The target is a STAS domain-containing protein from Streptomyces.

Target sequence: MNIITTLDGPTARISPRGEIDFDALPPLRAAADALPPQVTDVQWDLSHTPFMDIAGLHLLFGPGSGPRHRTTVTGLRDQPLWLLLTAADVNPAVFDLARLLPDVPPARFRPAAA

Starting antibody Fv, numbered sequentially along each chain: VH: QVQLQESGPGLVKPSETLSLTCTVSGFSVGLRLWHWVRQAPGKGLEWLGVIARLGVTLYNTPFTSRLTISVDTSKNQFSLKLSSVTAADTAVYYCARGLGGEFAHWGQGTLVTVSS VL: EIVLTQSPDFQSVTPKEKVTITCRASQSAGSNLHWYQQKPDQSPKLLIKHASTLHSGIPSRFSGSGSGTDFTLTINSLEAEDAATYYCQQSLMYPVTFGQGTKLEIK

Backbone model:
């Protein structure tokens, strides 16, 4: 799997090319683990990932994401987005989209009028 | 307990925008997945798209350029706009609530006819 | 896109008999396949979720089975009120797709 990592201050962008399955997890986790200690934000650029299975959920939400990093995702294609939407709908506490998807337009949610 | 009801004009002229609203009662529209599904007369069911928490949307491939789904939490509603309609867009339009991907709650449906 | 093909398109059945409807997926849908009943001028009604789980309030004469590409809806001891069109729907893959429908009539 081809993986491109770029650094911008405290932010690392990790850009895999190809599908994310369980075979992709070890090299993707290794790329995140190799980041310098000053990196506090990891952005997964999935613009070249046309498909992911539940291995993608392990990558983005599992213990391998590390407690020192905030994890976000950009460039979601239709199938990976569908996976994330359905996972978050079933278990929103585990699959917190608000933290993961900062580039998503703000919801038009407003507090109910009193 | 959860109820969904579609509302909007039943007749739309060709090339104009079809606009529908689903009013949700008994549940917050800020939770779960909210879908639009349509059924042309005598035909099967066609999924149009979904709106999720935070306003994230996903549209079926044929509709990506014409469809907008939006939510108004202050009114507990979500809406559909379908631009540039033709006679092929004549259908009963359903709103539905999903859990993961099954649709346990449906509106009654509203017929929209596209005609001069 | 996962294409769902139901069989048969139409079936005329006698009350109290067993009815079997199949849904074949063009590629694996895992267990993310759901069954609906739709009567004329009504919205669809969820019967079976996740291939085999009976939805709350649905009579036990309805059951579902299968996984992967081959799924079956079974109605044991058909009732007159079961005359309707039945649809399968998959939710594993974008876009969400429905089968073409199976119409059941009572003899």

None of these binders has been made or assayed; all structures and binding effects are predictions.

## Variant 1

VH p.Phe103Leu replaces a CDR-H3 residue with no stable target contact. When it is introduced into the starting design, the first incumbent, predicted binding is essentially unchanged. Leucine also stays clear of the target, which probably explains the indifference, although VH Leu54 gains contact with target Leu97. The edit is not kept.

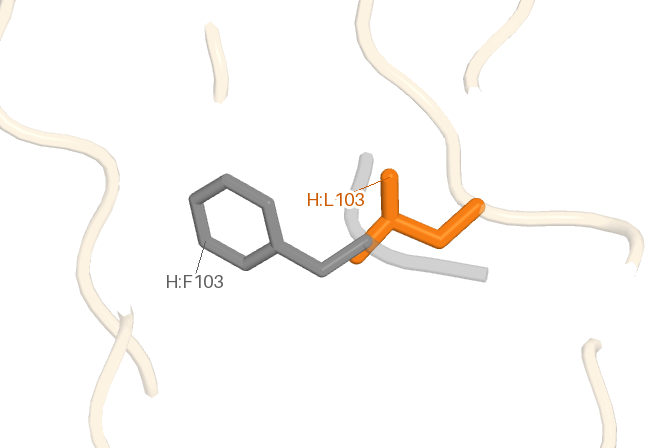
VH p.Phe103Leu, with the old side chain gray and the new orange; target residues, blue in other close-ups, are too distant to appear. Here and below, any dashes link polar atoms that lie close in one sampled model; some don't hold up in repeat predictions, and the text doesn't count them.

## Variant 2

VH p.Gly30Val and p.Arg53Phe accompany VL p.Ser91Tyr. VH Gly30 has no stable contact, VH Arg53 grazes target Pro92, and the VL Ser91 backbone hydrogen-bonds to target Trp82. The prediction is that binding falls sharply, so the incumbent stays. No reliable pose emerges; the bulky replacements may crowd the interface.

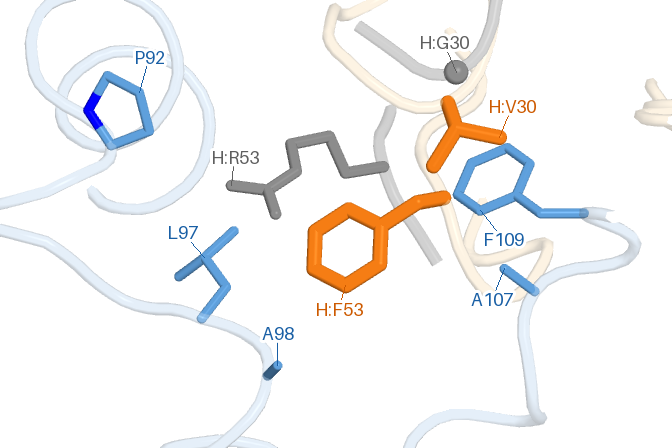
VH p.Arg53Phe and p.Gly30Val, overlaid on the incumbent's pose near target Pro92, Leu97 and Phe109.

## Variant 3

VH p.Leu31Asp and p.Gly55Glu join VL p.Tyr94His. VH Leu31 lacks stable contacts, VH Gly55 brushes target Phe109, and VL Tyr94 rests against target Asp78 and Trp82. Computationally, this variant binds better and becomes the incumbent.

VH Asp31 remains free of the target, VL His94 keeps both partners, and VH Glu55 reaches target Ala107. VH Ala52 and Leu58 gain target Leu85 and Pro111, respectively, while VH Val56 trades target Val104 for Phe109. Broader CDR-H2 packing may explain the gain, though no edit is isolated.

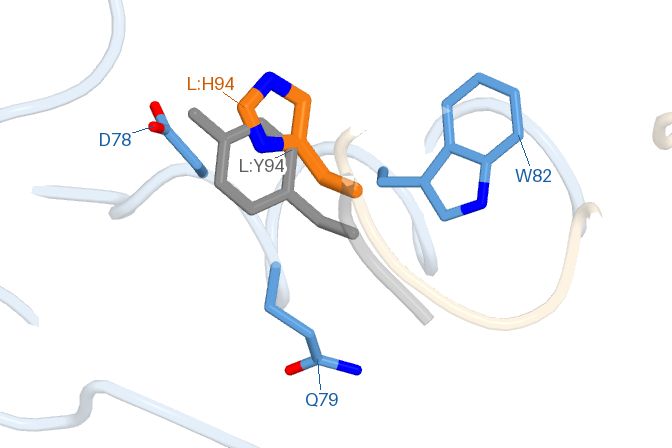
VL p.Tyr94His beside target Asp78, Gln79 and Trp82.

## Variant 4

The edits are VH p.Val50Thr, VH p.Arg53Ile and VL p.Ser91Thr. VH Val50 lightly touches target Trp82 and Leu85, VH Arg53 grazes target Ala88 and Pro92, and VL Ser91 bonds through its backbone to target Trp82. When these edits enter the incumbent, predicted binding weakens, and they are dropped.

VH Thr50 meets target Trp82, VH Ile53 meets target Leu97, and VL Thr91 retains the hydrogen bond. The pose shifts, however: VH Arg32 loses its salt bridge to target Asp89, and VH His35 leaves target Trp82. Such losses may outweigh the new contacts.

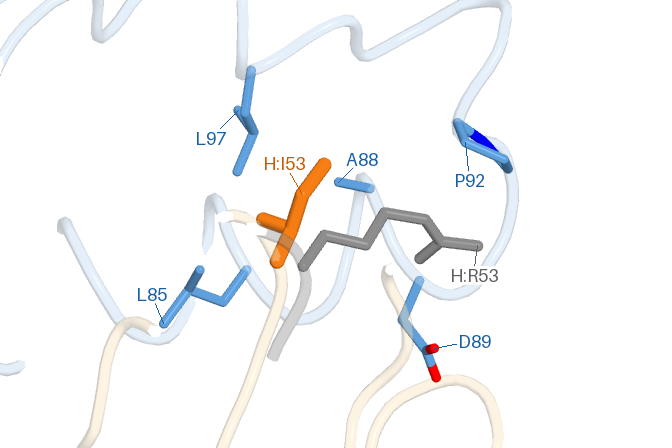
VH p.Arg53Ile among target Ala88, Asp89, Pro92 and Leu97.

## Variant 5

VH p.Val56Ile lengthens a CDR-H2 side chain lying against target Leu81, Leu85 and Phe109. The computed verdict is that binding rises, making this the incumbent. Isoleucine contacts both leucines but gains no partner, so the contacts alone do not explain the result. Its extra carbon may fill this hydrophobic patch more snugly.

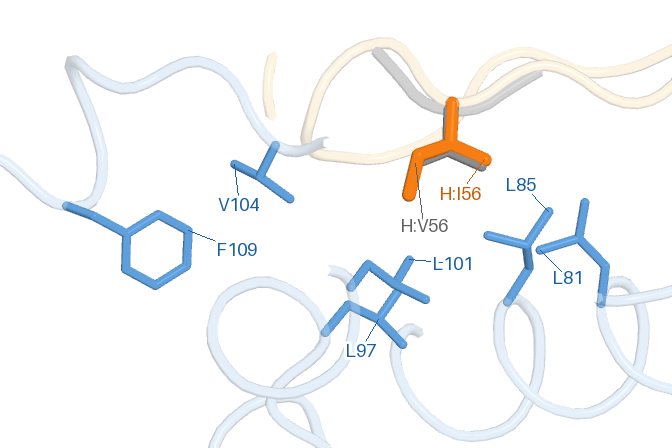
VH p.Val56Ile near target Leu81, Leu85 and Phe109.

## Variant 6

This variant combines VH p.Leu54Asp, p.Gly98Glu and p.Gly100Leu. VH Leu54 sits against target Leu97, Ala98 and Val104; VH Gly98 skims target Asp89, to which the VH Gly100 backbone hydrogen-bonds. In the model, it binds far less favorably than the incumbent and is discarded. Its pose is uncertain, but carboxylates beside a hydrophobic patch and an aspartate are plausible liabilities.

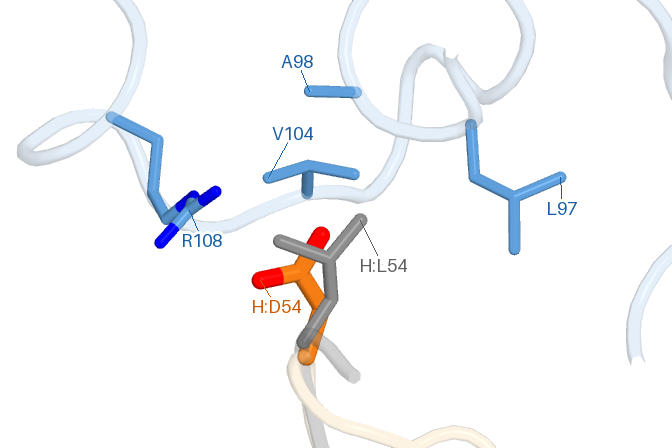
VH p.Leu54Asp, overlaid on the incumbent's pose near target Leu97, Ala98 and Val104.

## Variant 7

VH p.Leu33Arg and p.Val50Tyr come with VL p.Leu92Thr. VH Leu33 contacts target Thr86 and Asp89, VH Val50 brushes target Trp82 and Leu85, and VL Leu92 grazes target Gln79 and Trp82. When these edits are introduced, predicted binding is greatly weakened, and none is kept. The complex cannot be placed reliably; arginine and tyrosine may be too large here.

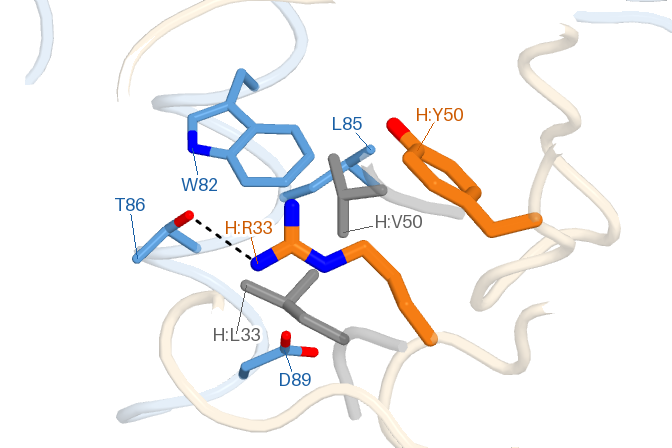
VH p.Leu33Arg and p.Val50Tyr with target Trp82, Leu85, Thr86 and Asp89.

## Variant 8

VL p.Asn32Ala trims a CDR-L1 residue that makes no lasting target contact. The predicted effect on binding is flat, and the incumbent remains. Alanine finds no partner either, suggesting that this side chain contributes little.

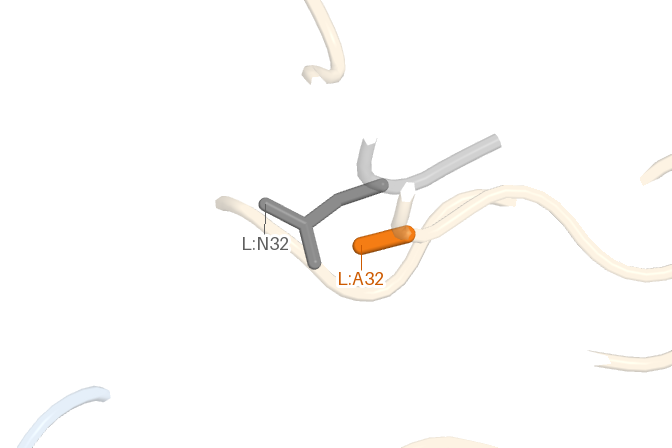
VL p.Asn32Ala, with no target residue near enough to draw.

## Variant 9

VH p.Arg32Gly and p.Ala52Gly accompany VL p.Val96Pro. VH Arg32 forms a salt bridge with target Asp89 and hydrogen-bonds to its backbone; VH Ala52 contacts target Leu85, and VL Val96 target Trp82. Computationally, the variant binds more favorably than the incumbent and replaces it.

VH Gly32 only grazes target Asp89, and VH Gly52 has no stable contact. VL Pro96 stays on target Trp82, now joined by framework VH Trp47, while VH Glu55 reaches target Pro106. Together the edits may let the loops settle closer. In this design VH Arg53 pairs with target Asp89, perhaps making the lost arginine dispensable.

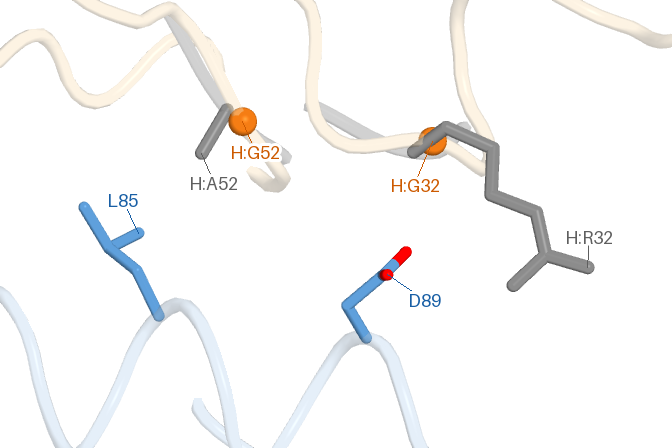
VH p.Arg32Gly and p.Ala52Gly beside target Leu85 and Asp89.

## Variant 10

VH p.Leu54Trp and p.Arg97Pro join VL p.Pro96Ala. VH Leu54 lies against target Leu97 and Ala98, VH Arg97 skims target Asp89, and VL Pro96 contacts target Trp82. The prediction puts binding far down, so the incumbent holds. Without a dependable pose, the cause is open: tryptophan may not fit, proline may distort the CDR-H3 base, or alanine may loosen packing.

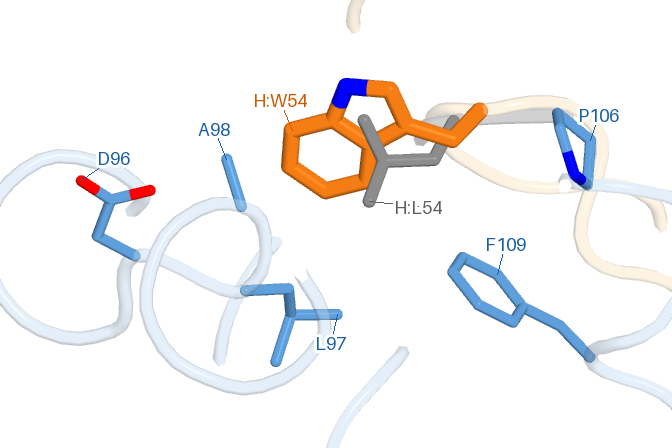
VH p.Leu54Trp near target Leu97, Ala98, Pro106 and Phe109.

## Variant 11

The edits are VH p.Leu33Phe, p.Arg53Tyr and p.Glu55His. VH Leu33 contacts target Leu85, Thr86 and Asp89, and VH Glu55 target Pro106. Besides its salt bridge, VH Arg53 hydrogen-bonds to the target Ala88 backbone and leans on target Pro92. As modelled, the variant binds much less favorably and is set aside. No pose is trustworthy, but tyrosine cannot supply arginine's charge, a likely cost.

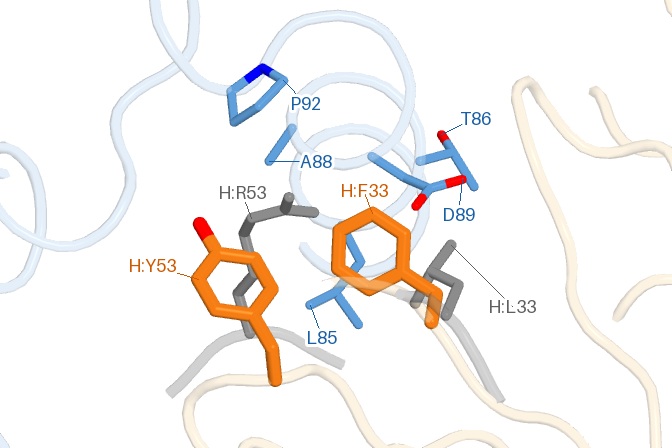
VH p.Leu33Phe and p.Arg53Tyr, overlaid on the incumbent's pose near target Leu85, Asp89 and Pro92.

## Variant 12

VH p.Arg53Tyr recurs with VH p.Tyr59Phe and p.Gly98Asn. VH Arg53 engages target Ala88, Asp89 and Pro92, while VH Tyr59 and Gly98 brush target Arg110 and Asp89, respectively. When the incumbent takes these edits, predicted binding drops steeply, and they are abandoned. The pose is again unresolved. The shared loss of arginine suggests the salt bridge matters, without proving it.

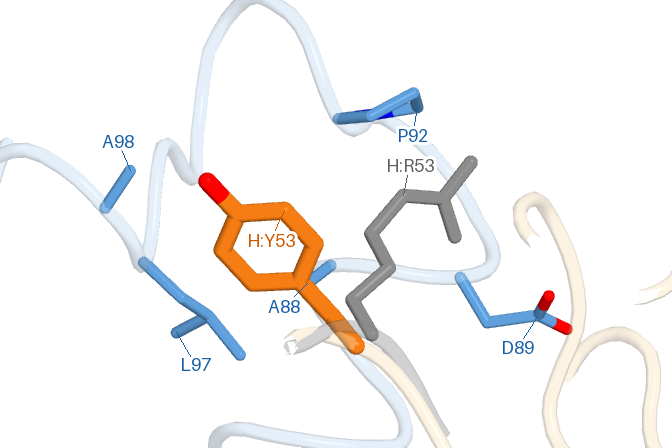
VH p.Arg53Tyr, overlaid on the incumbent's pose near target Ala88, Asp89 and Pro92.

## Variant 13

This variant carries VH p.Ile56Leu, p.Tyr59Leu and p.Leu99Tyr. VH Ile56 contacts target Leu81, Leu85 and Phe109; VH Tyr59 grazes target Arg110, and VH Leu99 target Asp89. The computed call is that binding is about level, leaving the incumbent in place.

VH Leu56 retains target Leu85 and Phe109, VH Leu59 has no stable partner, and VH Tyr99 skims target Asp89 and Val90. VH Trp47 loses target Trp82. The tolerance probably reflects one conservative edit and two peripheral ones.

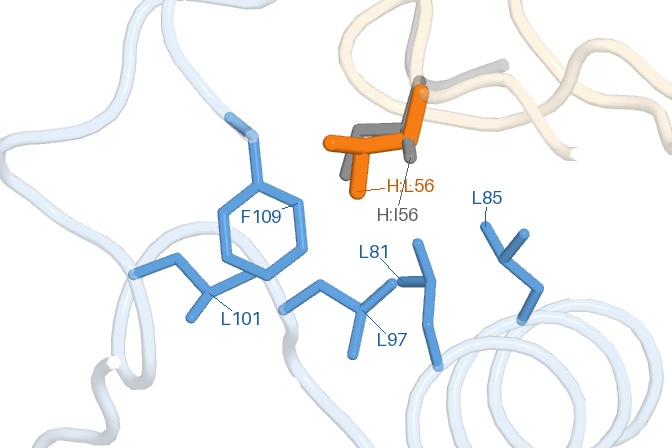
VH p.Ile56Leu beside target Leu81, Leu85 and Phe109.

## Variant 14

Here VH p.Leu33Ser, p.Leu58Tyr and p.Gly98His are combined. VH Leu33 covers target Leu85, Thr86 and Asp89; VH Leu58 spans target Asp78, Leu81, Trp82 and Leu85; VH Gly98 brushes target Asp89. Computationally, binding is far poorer than for the incumbent, which is retained.

VH Ser33 hydrogen-bonds to target Asp89, VH Tyr58 hydrogen-bonds to target Asp78 and touches Pro111, and VH His98 meets target Trp82. These gains apparently cannot repay the lost leucine packing and the broken bond between VH Gly100 and target Asp89.

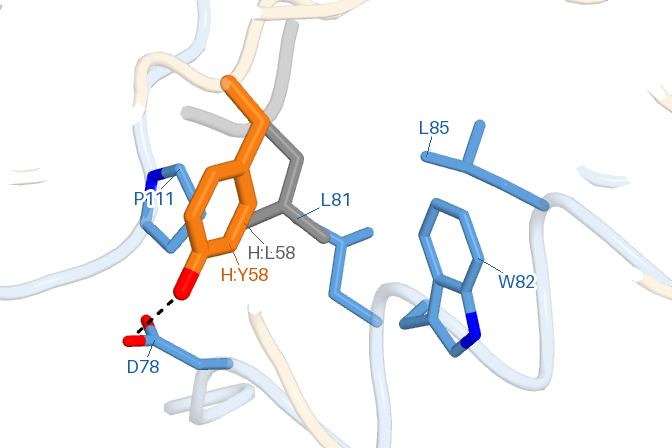
VH p.Leu58Tyr among target Asp78, Leu81, Trp82, Leu85 and Pro111.

## Variant 15

VH p.Arg53Ser and p.Ile56Val accompany VL p.Met93Lys. VH Arg53 holds target Ala88, Asp89 and Pro92; VH Ile56 meets target Leu81, Leu85 and Phe109; VL Met93 contacts target Phe51 and Gln79. When these edits are introduced, predicted binding is much weaker, and none is kept.

VH Ser53 merely brushes target Leu97, VH Val56 lacks the target Phe109 contact, and VL Lys93 keeps both partners. Losing the salt bridge and undoing the earlier isoleucine gain probably both contribute.

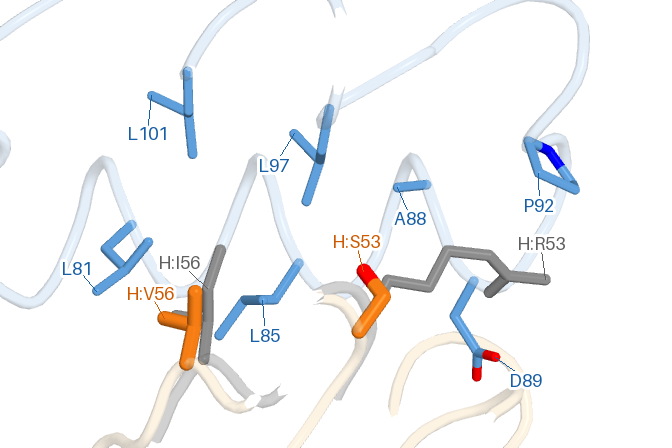
VH p.Ile56Val and p.Arg53Ser near target Leu81, Leu85, Asp89 and Leu97.

## The resulting design

The best design is variant 9, predicted to bind far better than the start, with a confidently modelled interface. It carries VH p.Leu31Asp, p.Arg32Gly, p.Ala52Gly, p.Gly55Glu and p.Val56Ile, with VL p.Tyr94His and p.Val96Pro.

Final sequence: VH: QVQLQESGPGLVKPSETLSLTCTVSGFSVGDGLWHWVRQAPGKGLEWLGVIGRLEITLYNTPFTSRLTISVDTSKNQFSLKLSSVTAADTAVYYCARGLGGEFAHWGQGTLVTVSS VL: EIVLTQSPDFQSVTPKEKVTITCRASQSAGSNLHWYQQKPDQSPKLLIKHASTLHSGIPSRFSGSGSGTDFTLTINSLEAEDAATYYCQQSLMHPPTFGQGTKLEIK

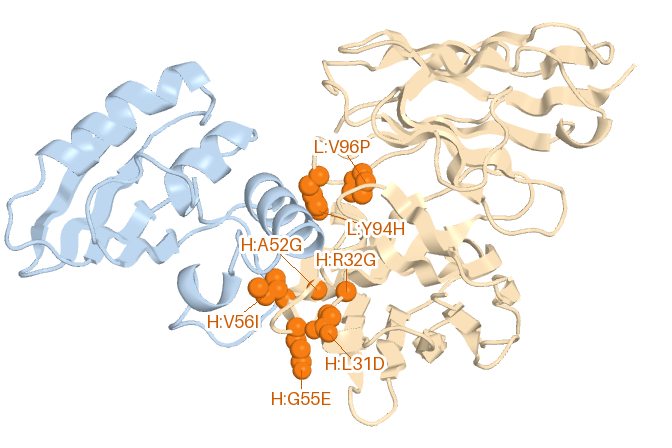
The final complex, with the target pale blue, the binder pale orange and side chains that differ from the start as orange spheres.

The predictions favor aliphatic side chains at VH 33, 56 and 58 against the helical surface bearing target Leu81 and Leu85, with VH Leu54 covering target Leu97 and Ala98. Only isoleucine at VH 56 shows a benefit in isolation. Target Trp82 is best surrounded, here by VH His35, Trp47 and Leu58 and VL His94 and Pro96, with a backbone hydrogen bond from VL Ser91. VL Leu92 and Met93 extend the interface to target Phe51 and Gln79. At target Asp89, the favored partners are a positive charge from VH Arg53 and the backbone of VH Gly100.

Although the evidence comes from combined edits, the predictions argue against removing VH Arg53, enlarging VH Gly98 or Gly100, and exchanging the leucines at VH 33, 54 and 58 for polar, charged or aromatic residues, even where new hydrogen bonds result.